# Fitting a minibinder to an Acuticoccus response regulator

This site on a response regulator from Acuticoccus posed a mixed chemical problem. Exposed hydrophobic side chains lay beside acidic ones, so a binder had to cover a greasy surface without burying carboxylates unpaired. Every structure and binding verdict here came from computation, not experiment.

Target, possibly one domain of the protein: MTERSALMLLVEDNPADAILMEEAISGSGIQLVVVEGGVDACAYVNGQRPFEGAQRPDLIVLDLNLPDMNGKDVLATMKSSIGTRTIPVVVFSSSRASADVDETYELGANSYMQKPLELGAYREVIDSLERFWFSAVRLPRSTQMGIA

Starting 91-residue minibinder: MKELIFEREKGDILVKGFKESDDTLLLHLRVFGKEAKVTVKNGKIISSDIEKLPIKSLSKEDRALFMMAAMQALGKNISREDARELVKYFR

Modelled complex:
């Protein structure tokens, strides 16, 4: 296993929600990169300007409510490319529609987590995400880890 | 004229968010009967007396709830940098 820190790419345009994620994973050793839209998310995972040389994410957390693109199109794009389709994508959205859940799984999402409406439940959901994806599961090897 | 856009109350915790204009939000906070206001304009905190609140007297769970309610009330109206500074009061 490499000694580099695991990296979460958070695709989230709401600054308060981004800070809540940052607080929740603080002290976990997980790096957080925040992009605020789907165009930047796609550029990031493909190493396109301005993200040349960026560390490949170990997990993508994707809000479907983005200002510039349909979040499902972002998901489909990430899952259609050989270079990016093995990166786990967790959809983290306020939508409660069964069709949104079903469609995101059909597009290849690894899980769908709803943003809770109630105070306190948000922390529990984020803690669960951290424990499962960064402690319980083995993630695919990254070519950016420098393994000889 | 300000418009109430967020309200959450639980026990001794109250969070209210008021939209004063397209670029200005007022956050009203209360814990254990003590009140504070945070004013955000163009994404920046321009006025705050949050340090007056006895937040450390809350349990860790209630501090987390209070922080989350405050952040939810602020939403897109605060910059990430200023949100990061504000959450320090809840630690």
């Amino acid at each position: 296993m490499t000694e580099r820190s695991a990296l979460m790419l958070l695709v989230e345009d709401n600054p308060a929600d981004a800070i809540l994620m940052e607080e929740a994973i603080s002290g976990s050793g997980i790096q957080l990169v925040v992009v605020e839209g789907g165009v930047d998310a796609c550029a990031y995972v493909n190493g396109q300007r301005p993200f040349e040389g960026a560390q490949r994410p170990d997990l993508i957390v994707l809000d479907l409510n983005l200002p510039d693109m349909n979040g499902k199109d972002v998901l489909a794009t990430m899952k259609s490319s050989i270079g990016t389709r093995t990166i786990p994508v967790v959809v983290f959205s306020s939508s409660r529609a069964s069709a949104d859940v079903d469609e995101t799984y059909e597009l290849g999402a690894n899980s769908y987590m709803q943003k809770p409406l109630e105070l306190g439940a948000y922390r529990e959901v984020i803690d669960s995400l951290e424990r499962f994806w960064f402690s319980a599961v083995r993630l695919p090897r990254s070519t950016q880890m420098g393994i000889a | 004229m300000k418009e109430l856009i967020f309200e959450r109350e639980k026990g001794d915790i109250l969070v209210k968010g008021f939209k004063e204009s397209d670029d200005t939000l007022l956050l009203h906070l209360r814990v254990f009967g003590k009140e504070a206001k945070v004013t955000v304009k163009n994404g920046k905190i321009i006025s705050s007396d949050i340090e007056k609140l006895p937040i450390k007297s809350l349990s860790k769970e209630d501090r987390a709830l209070f922080m989350m309610a405050a952040m939810q009330a602020l939403g897109k109206n605060i910059s990430r940098e200023d949100a990061r500074e504000l959450v320090k009061y809840f630690r």

The binder's first helix lay across target L20, L119 and Y122, while its second covered target I19 and reached target E22 and E23. Each variant was built on the best design so far, the incumbent, and compared with it. Residues belong to the binder unless marked as the target's.

## M67K and R84K

M67K with R84K was predicted to be very harmful. In the first helix, M67 had rested against target E23; in the second, R84 had covered target I19 and paired with target E22. Lysines could in principle serve both acids, but the variant had no reliable pose to interpret.

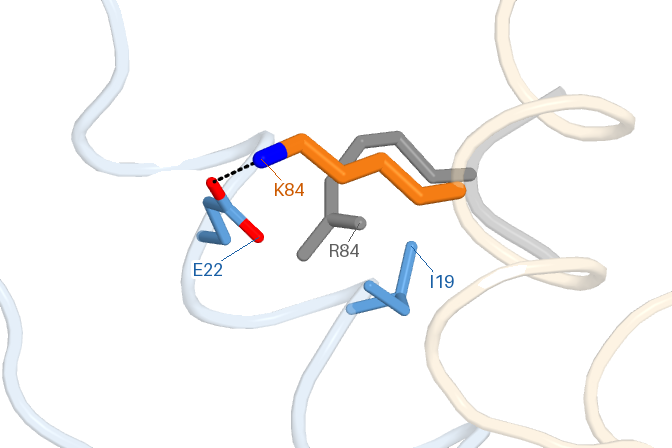
R84K near target I19 and E22, with the old side chain gray, the new one orange and target residues blue. In every panel, a dashed line is a polar contact in that particular model; the text follows the consensus of the predictions, so the two can differ.

## I78W and A83W

With I78W and A83W, the modelled interface deteriorated sharply. Loop residue I78 had only grazed target P15, while A83 in the second helix sat against target I19. Tryptophan may not have fitted where alanine did, although the variant could not be placed with confidence.

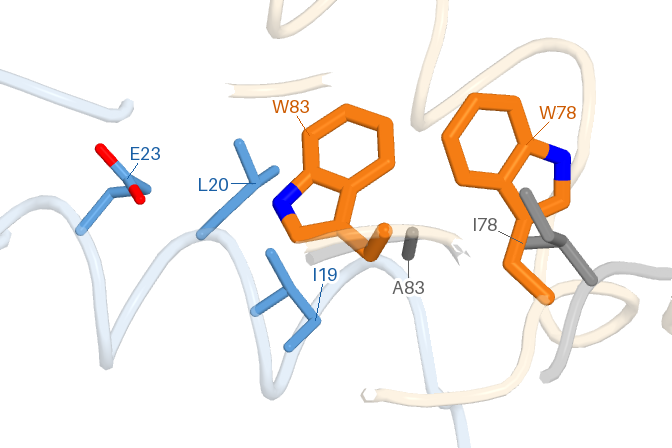
A83W and I78W laid onto the earlier design's pose, with target I19, L20 and E23.

## S79K and R80A

S79K and R80A brought a large predicted loss. S79, in the loop, had brushed target P15, and R80 had stretched from the second helix over target I19 and V34. Alanine lacks that reach, a plausible cause that the uncertain pose could not confirm.

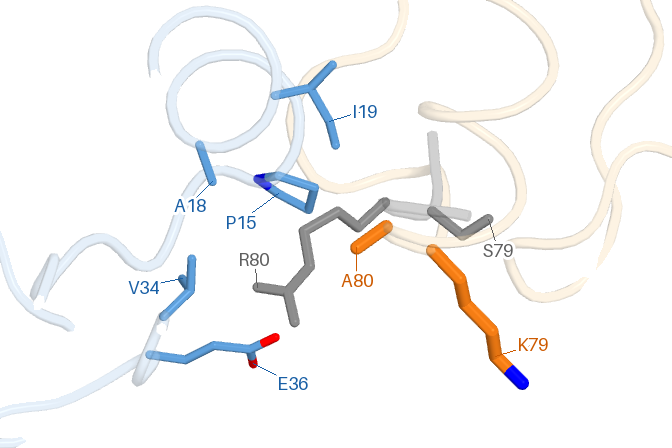
R80A and S79K with target P15, A18, I19, V34 and E36.

## M67Y and I78Y

The M67Y and I78Y variant was expected to be a much weaker binder. Rigid rings replaced the side chains beside target E23 and P15, and no dependable binding mode emerged to show whether either was in the way.

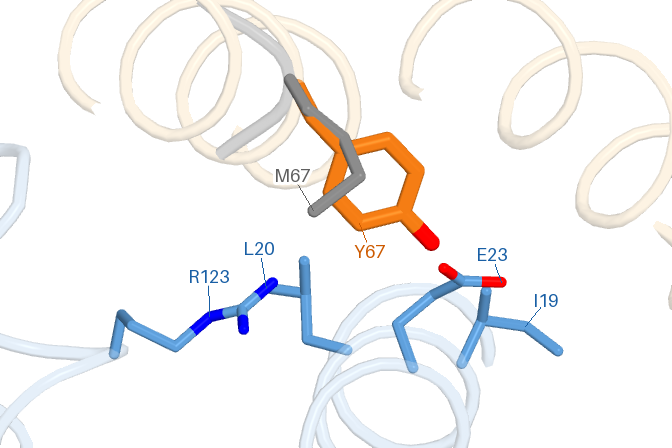
M67Y laid onto the earlier design's pose, with target I19, L20, E23 and R123.

## A83V and R91H

A83V with R91H was predicted to bind far more weakly. Valine added bulk where alanine had met target I19, and histidine, short and mostly neutral, was an unlikely substitute in the terminal arginine's salt bridge to target E23. The pose was too uncertain to test either idea.

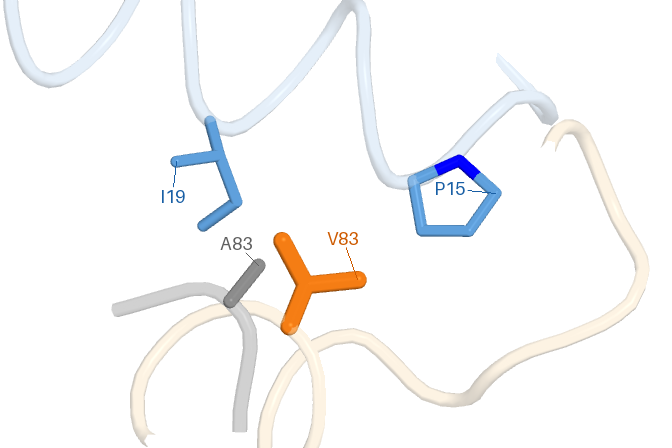
A83V beside target P15 and I19.

## K76H and R80Q

A large predicted loss followed K76H and R80Q. Loop residue K76 had paired with target D13 and leaned on target N14 and P15. Removing two positive charges near an acidic surface may have been costly, but no trustworthy complex was obtained. The starting design remained the incumbent.

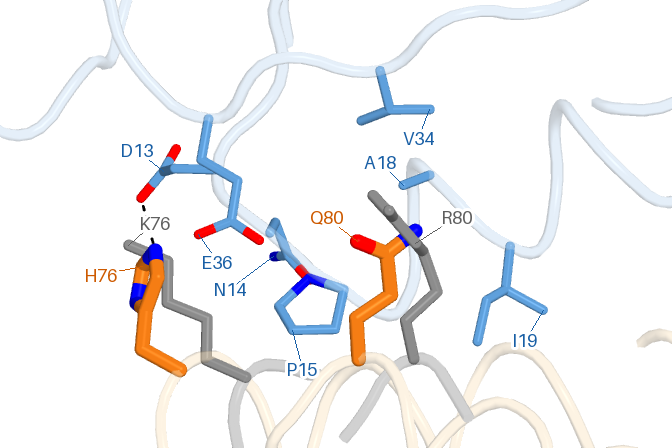
R80Q and K76H with target D13, N14, P15, I19, V34 and E36.

## A64E and M68V

With A64E and M68V, the modelled interface improved greatly. Both sat in the first helix. A64 had made no lasting contact, whereas glutamate formed a salt bridge with target R123. M68 had touched target L20, Y122 and R123; the compact valine settled against target L20 and L119. The new charge pair, a better hydrophobic fit or both could explain the gain, and both changes were carried forward.

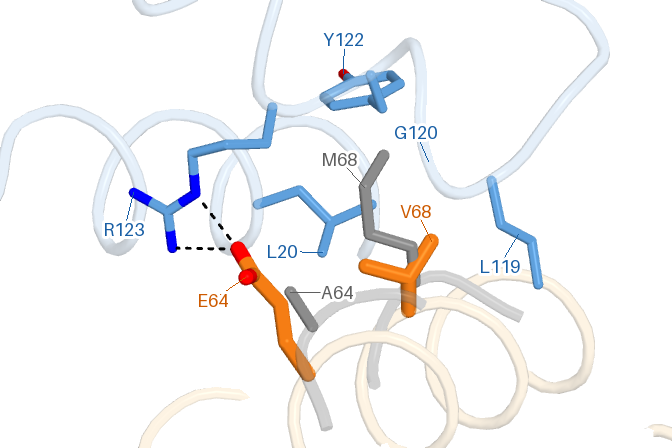
M68V and A64E with target L20, L119, G120, Y122 and R123.

## M67K and K76R

M67K with K76R was predicted to bind more tightly and became the incumbent. M67 by now only skimmed target L20 and E23, and lysine made a salt bridge to that glutamate. R76 preserved the contacts with target D13, N14 and P15. The added bridge was a plausible cause, though not isolated. M67K had fared badly alongside R84K, so its companion change or the background evidently mattered.

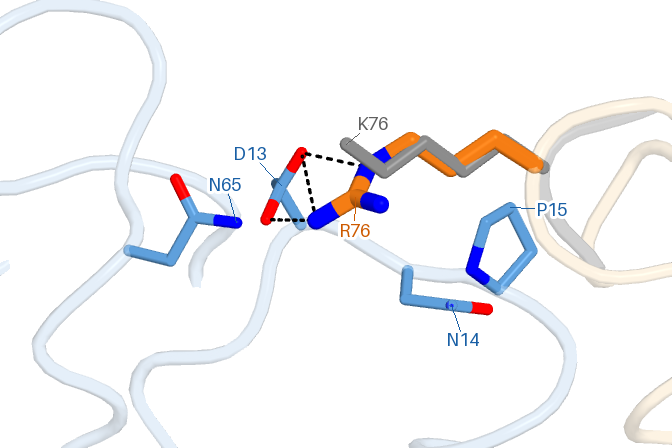
K76R with target D13, N14, P15 and N65.

## V68A and R84I

V68A and R84I produced a large predicted loss. Alanine still touched target L20 and L119 but missed target Y122, which valine reached in the incumbent. I84 stayed on target I19 but could not pair with target E22, and R80 switched to that acid from target E36. Both the hydrophobic patch and the charge network appeared thinner.

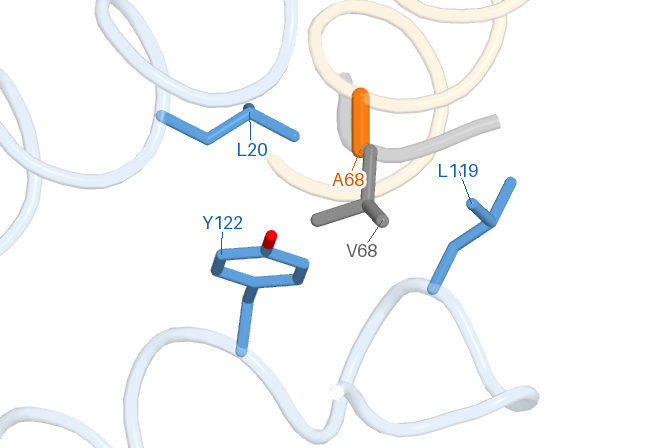
V68A with target L20, L119 and Y122.

## R8E and L65W

R8E with L65W was predicted to be helpful, and both were kept. L65, in the first helix, no longer had a steady partner, whereas tryptophan reached target L119. Position 8, on the first strand, touched that leucine with either charge. Q72 also gained contact with target L119, and R84 added packing against target E22. Fuller burial of the leucine may have contributed.

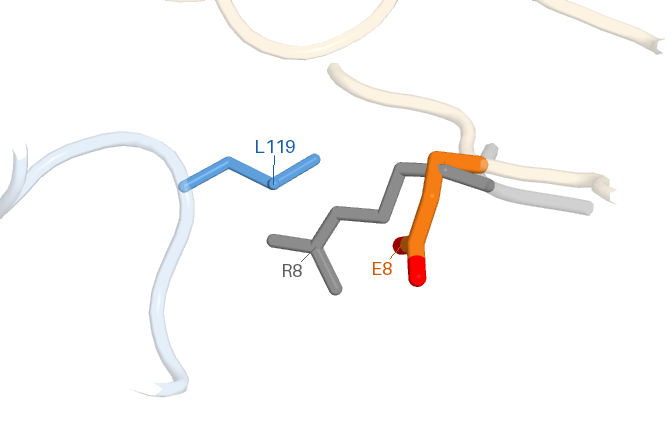
R8E beside target L119.

## E64D and K67E

The modelled interface deteriorated with E64D and K67E. The shorter aspartate scarcely reached target R123. E67 paired with that arginine and touched target L20, but put a negative charge beside target E23, formerly the lysine's partner. V68 also lost target L20. Repulsion and lost packing probably outweighed the new bridge.

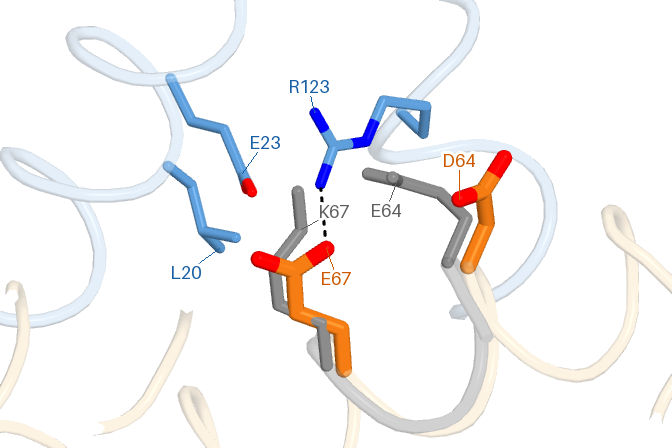
K67E and E64D with target L20, E23 and R123.

## I78L and R91N

The I78L and R91N variant was expected to be a weaker binder. Leucine remained as marginal to target P15 as isoleucine had been. Asparagine replaced the salt bridge to target E23 with a hydrogen bond, and V87 lost contact with that acid. M71 gained target I19, apparently without making up the difference.

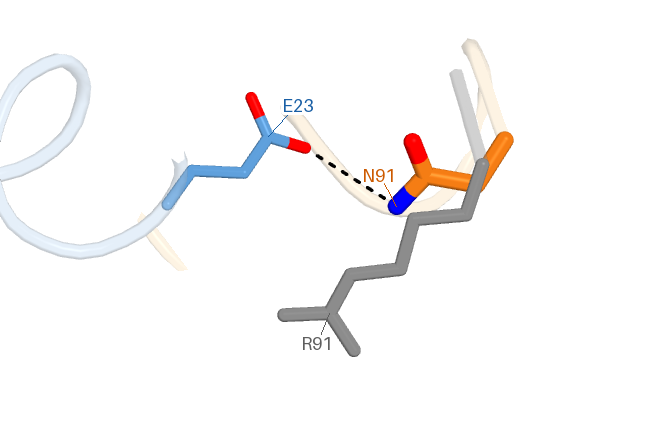
R91N beside target E23.

## E64A and M71I

E64A with M71I was predicted to be harmful. In the first helix, I71 added target A16 to methionine's contact with target L20, which Q72 now also reached. However, A64 hardly met target R123, and V68 came off target Y122. As with aspartate, shortening position 64 accompanied a loss, suggesting that reach mattered there.

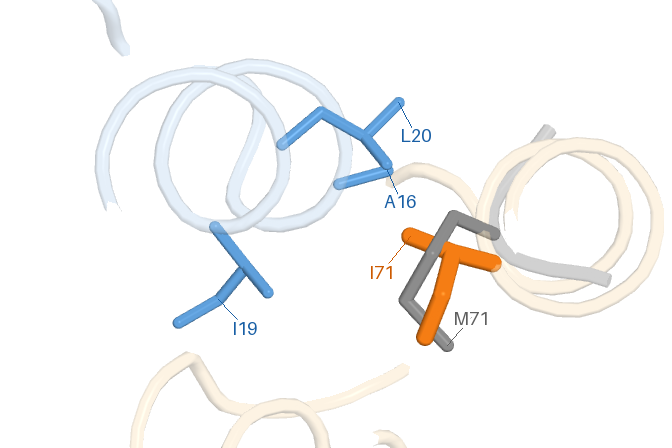
M71I with target A16, I19 and L20.

## V68I and M71F

V68I and M71F left predicted binding about the same, so the incumbent stayed. Phenylalanine spread over target A16, I19 and L20, while I68 gave up target L20 for target R123 and retained target L119 and Y122. R84 lost its packing against target E22. The patch seemed to accept this redistribution of bulk without benefiting.

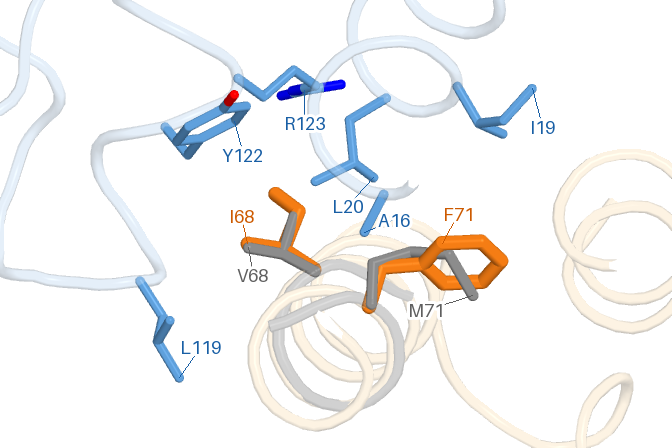
V68I and M71F with target A16, I19, L20, L119, Y122 and R123.

## V68M and R80K

V68M with R80K was predicted to bind more weakly. Methionine kept valine's partners, target L20, L119 and Y122. Lysine held target I19 and the bridge to target E36 but exchanged target V34 for P15, and M71 gained target I19. These modest shifts did not clearly explain the loss.

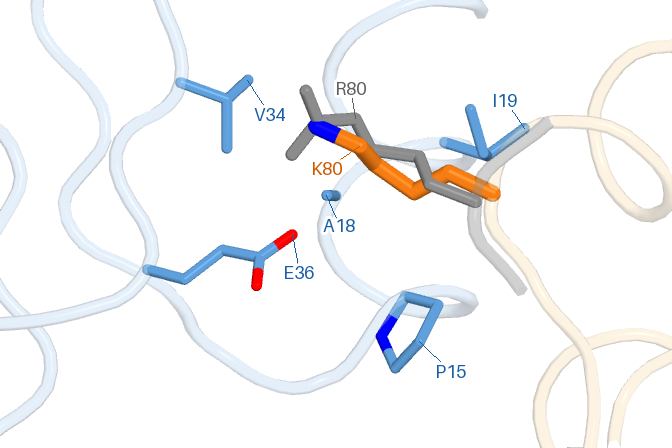
R80K with target P15, A18, I19, V34 and E36.

## V68L and R84N

With V68L and R84N, the modelled interface deteriorated severely. Leucine met the same residues as valine, but N84 kept only target I19 and lost target E22. R80 again left target E36 for E22, and A83 came away from target I19. The resemblance to the R84I variant pointed to the missing arginine, although position 68 changed both times.

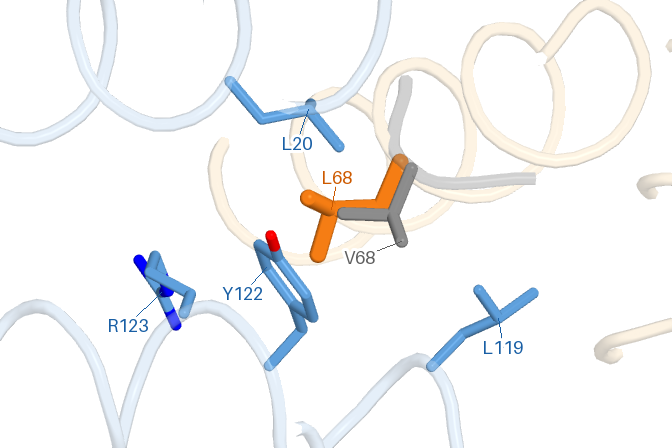
V68L with target L20, L119, Y122 and R123.

## The final design: R8E, A64E, L65W, M67K, M68V and K76R

The best design was the incumbent established by R8E and L65W. Its interface was modelled with confidence, and it was predicted to bind far more tightly than the start.

Final sequence: MKELIFEEEKGDILVKGFKESDDTLLLHLRVFGKEAKVTVKNGKIISSDIEKLPIKSLSKEDREWFKVAAMQALGRNISREDARELVKYFR

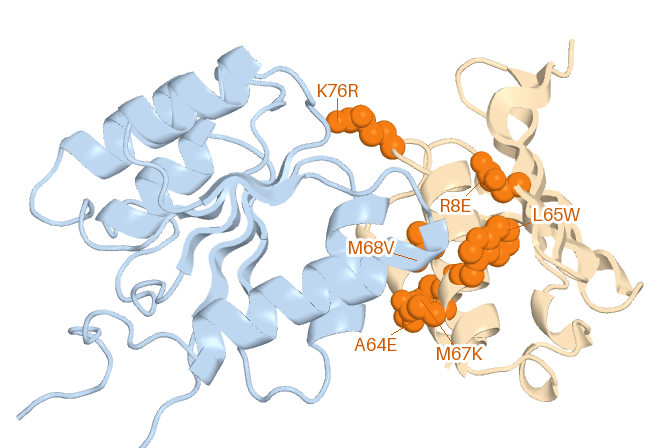
The final complex, with the target pale blue, the binder pale orange and side chains that differ from the start as orange spheres.

## What this target wants

The predictions favored a hydrophobic centre ringed by long, complementary charged side chains. Because changes came in pairs, preferences at single positions remain inferences.

In the centre, the favored arrangement put a β-branched residue at 68, methionine at 71 and tryptophan at 65 over target L20, L119 and Y122. Isoleucine at 68 with phenylalanine at 71 was tolerated. Small A83 and nonpolar V87 covered target I19.

Around the rim, R76 paired with target D13, R80 with target E36, R84 with target E22, and both K67 and R91 with target E23. Q72 hydrogen-bonded to target D17, and E64 lay against target R123, although their salt bridge did not persist in the final model.

The predictions argued against shortening position 64, placing an acid at 67, enlarging 83, or replacing the arginines at 80, 84 and 91. At 80 and 84, even variants that kept the charge with lysine were predicted to bind more weakly.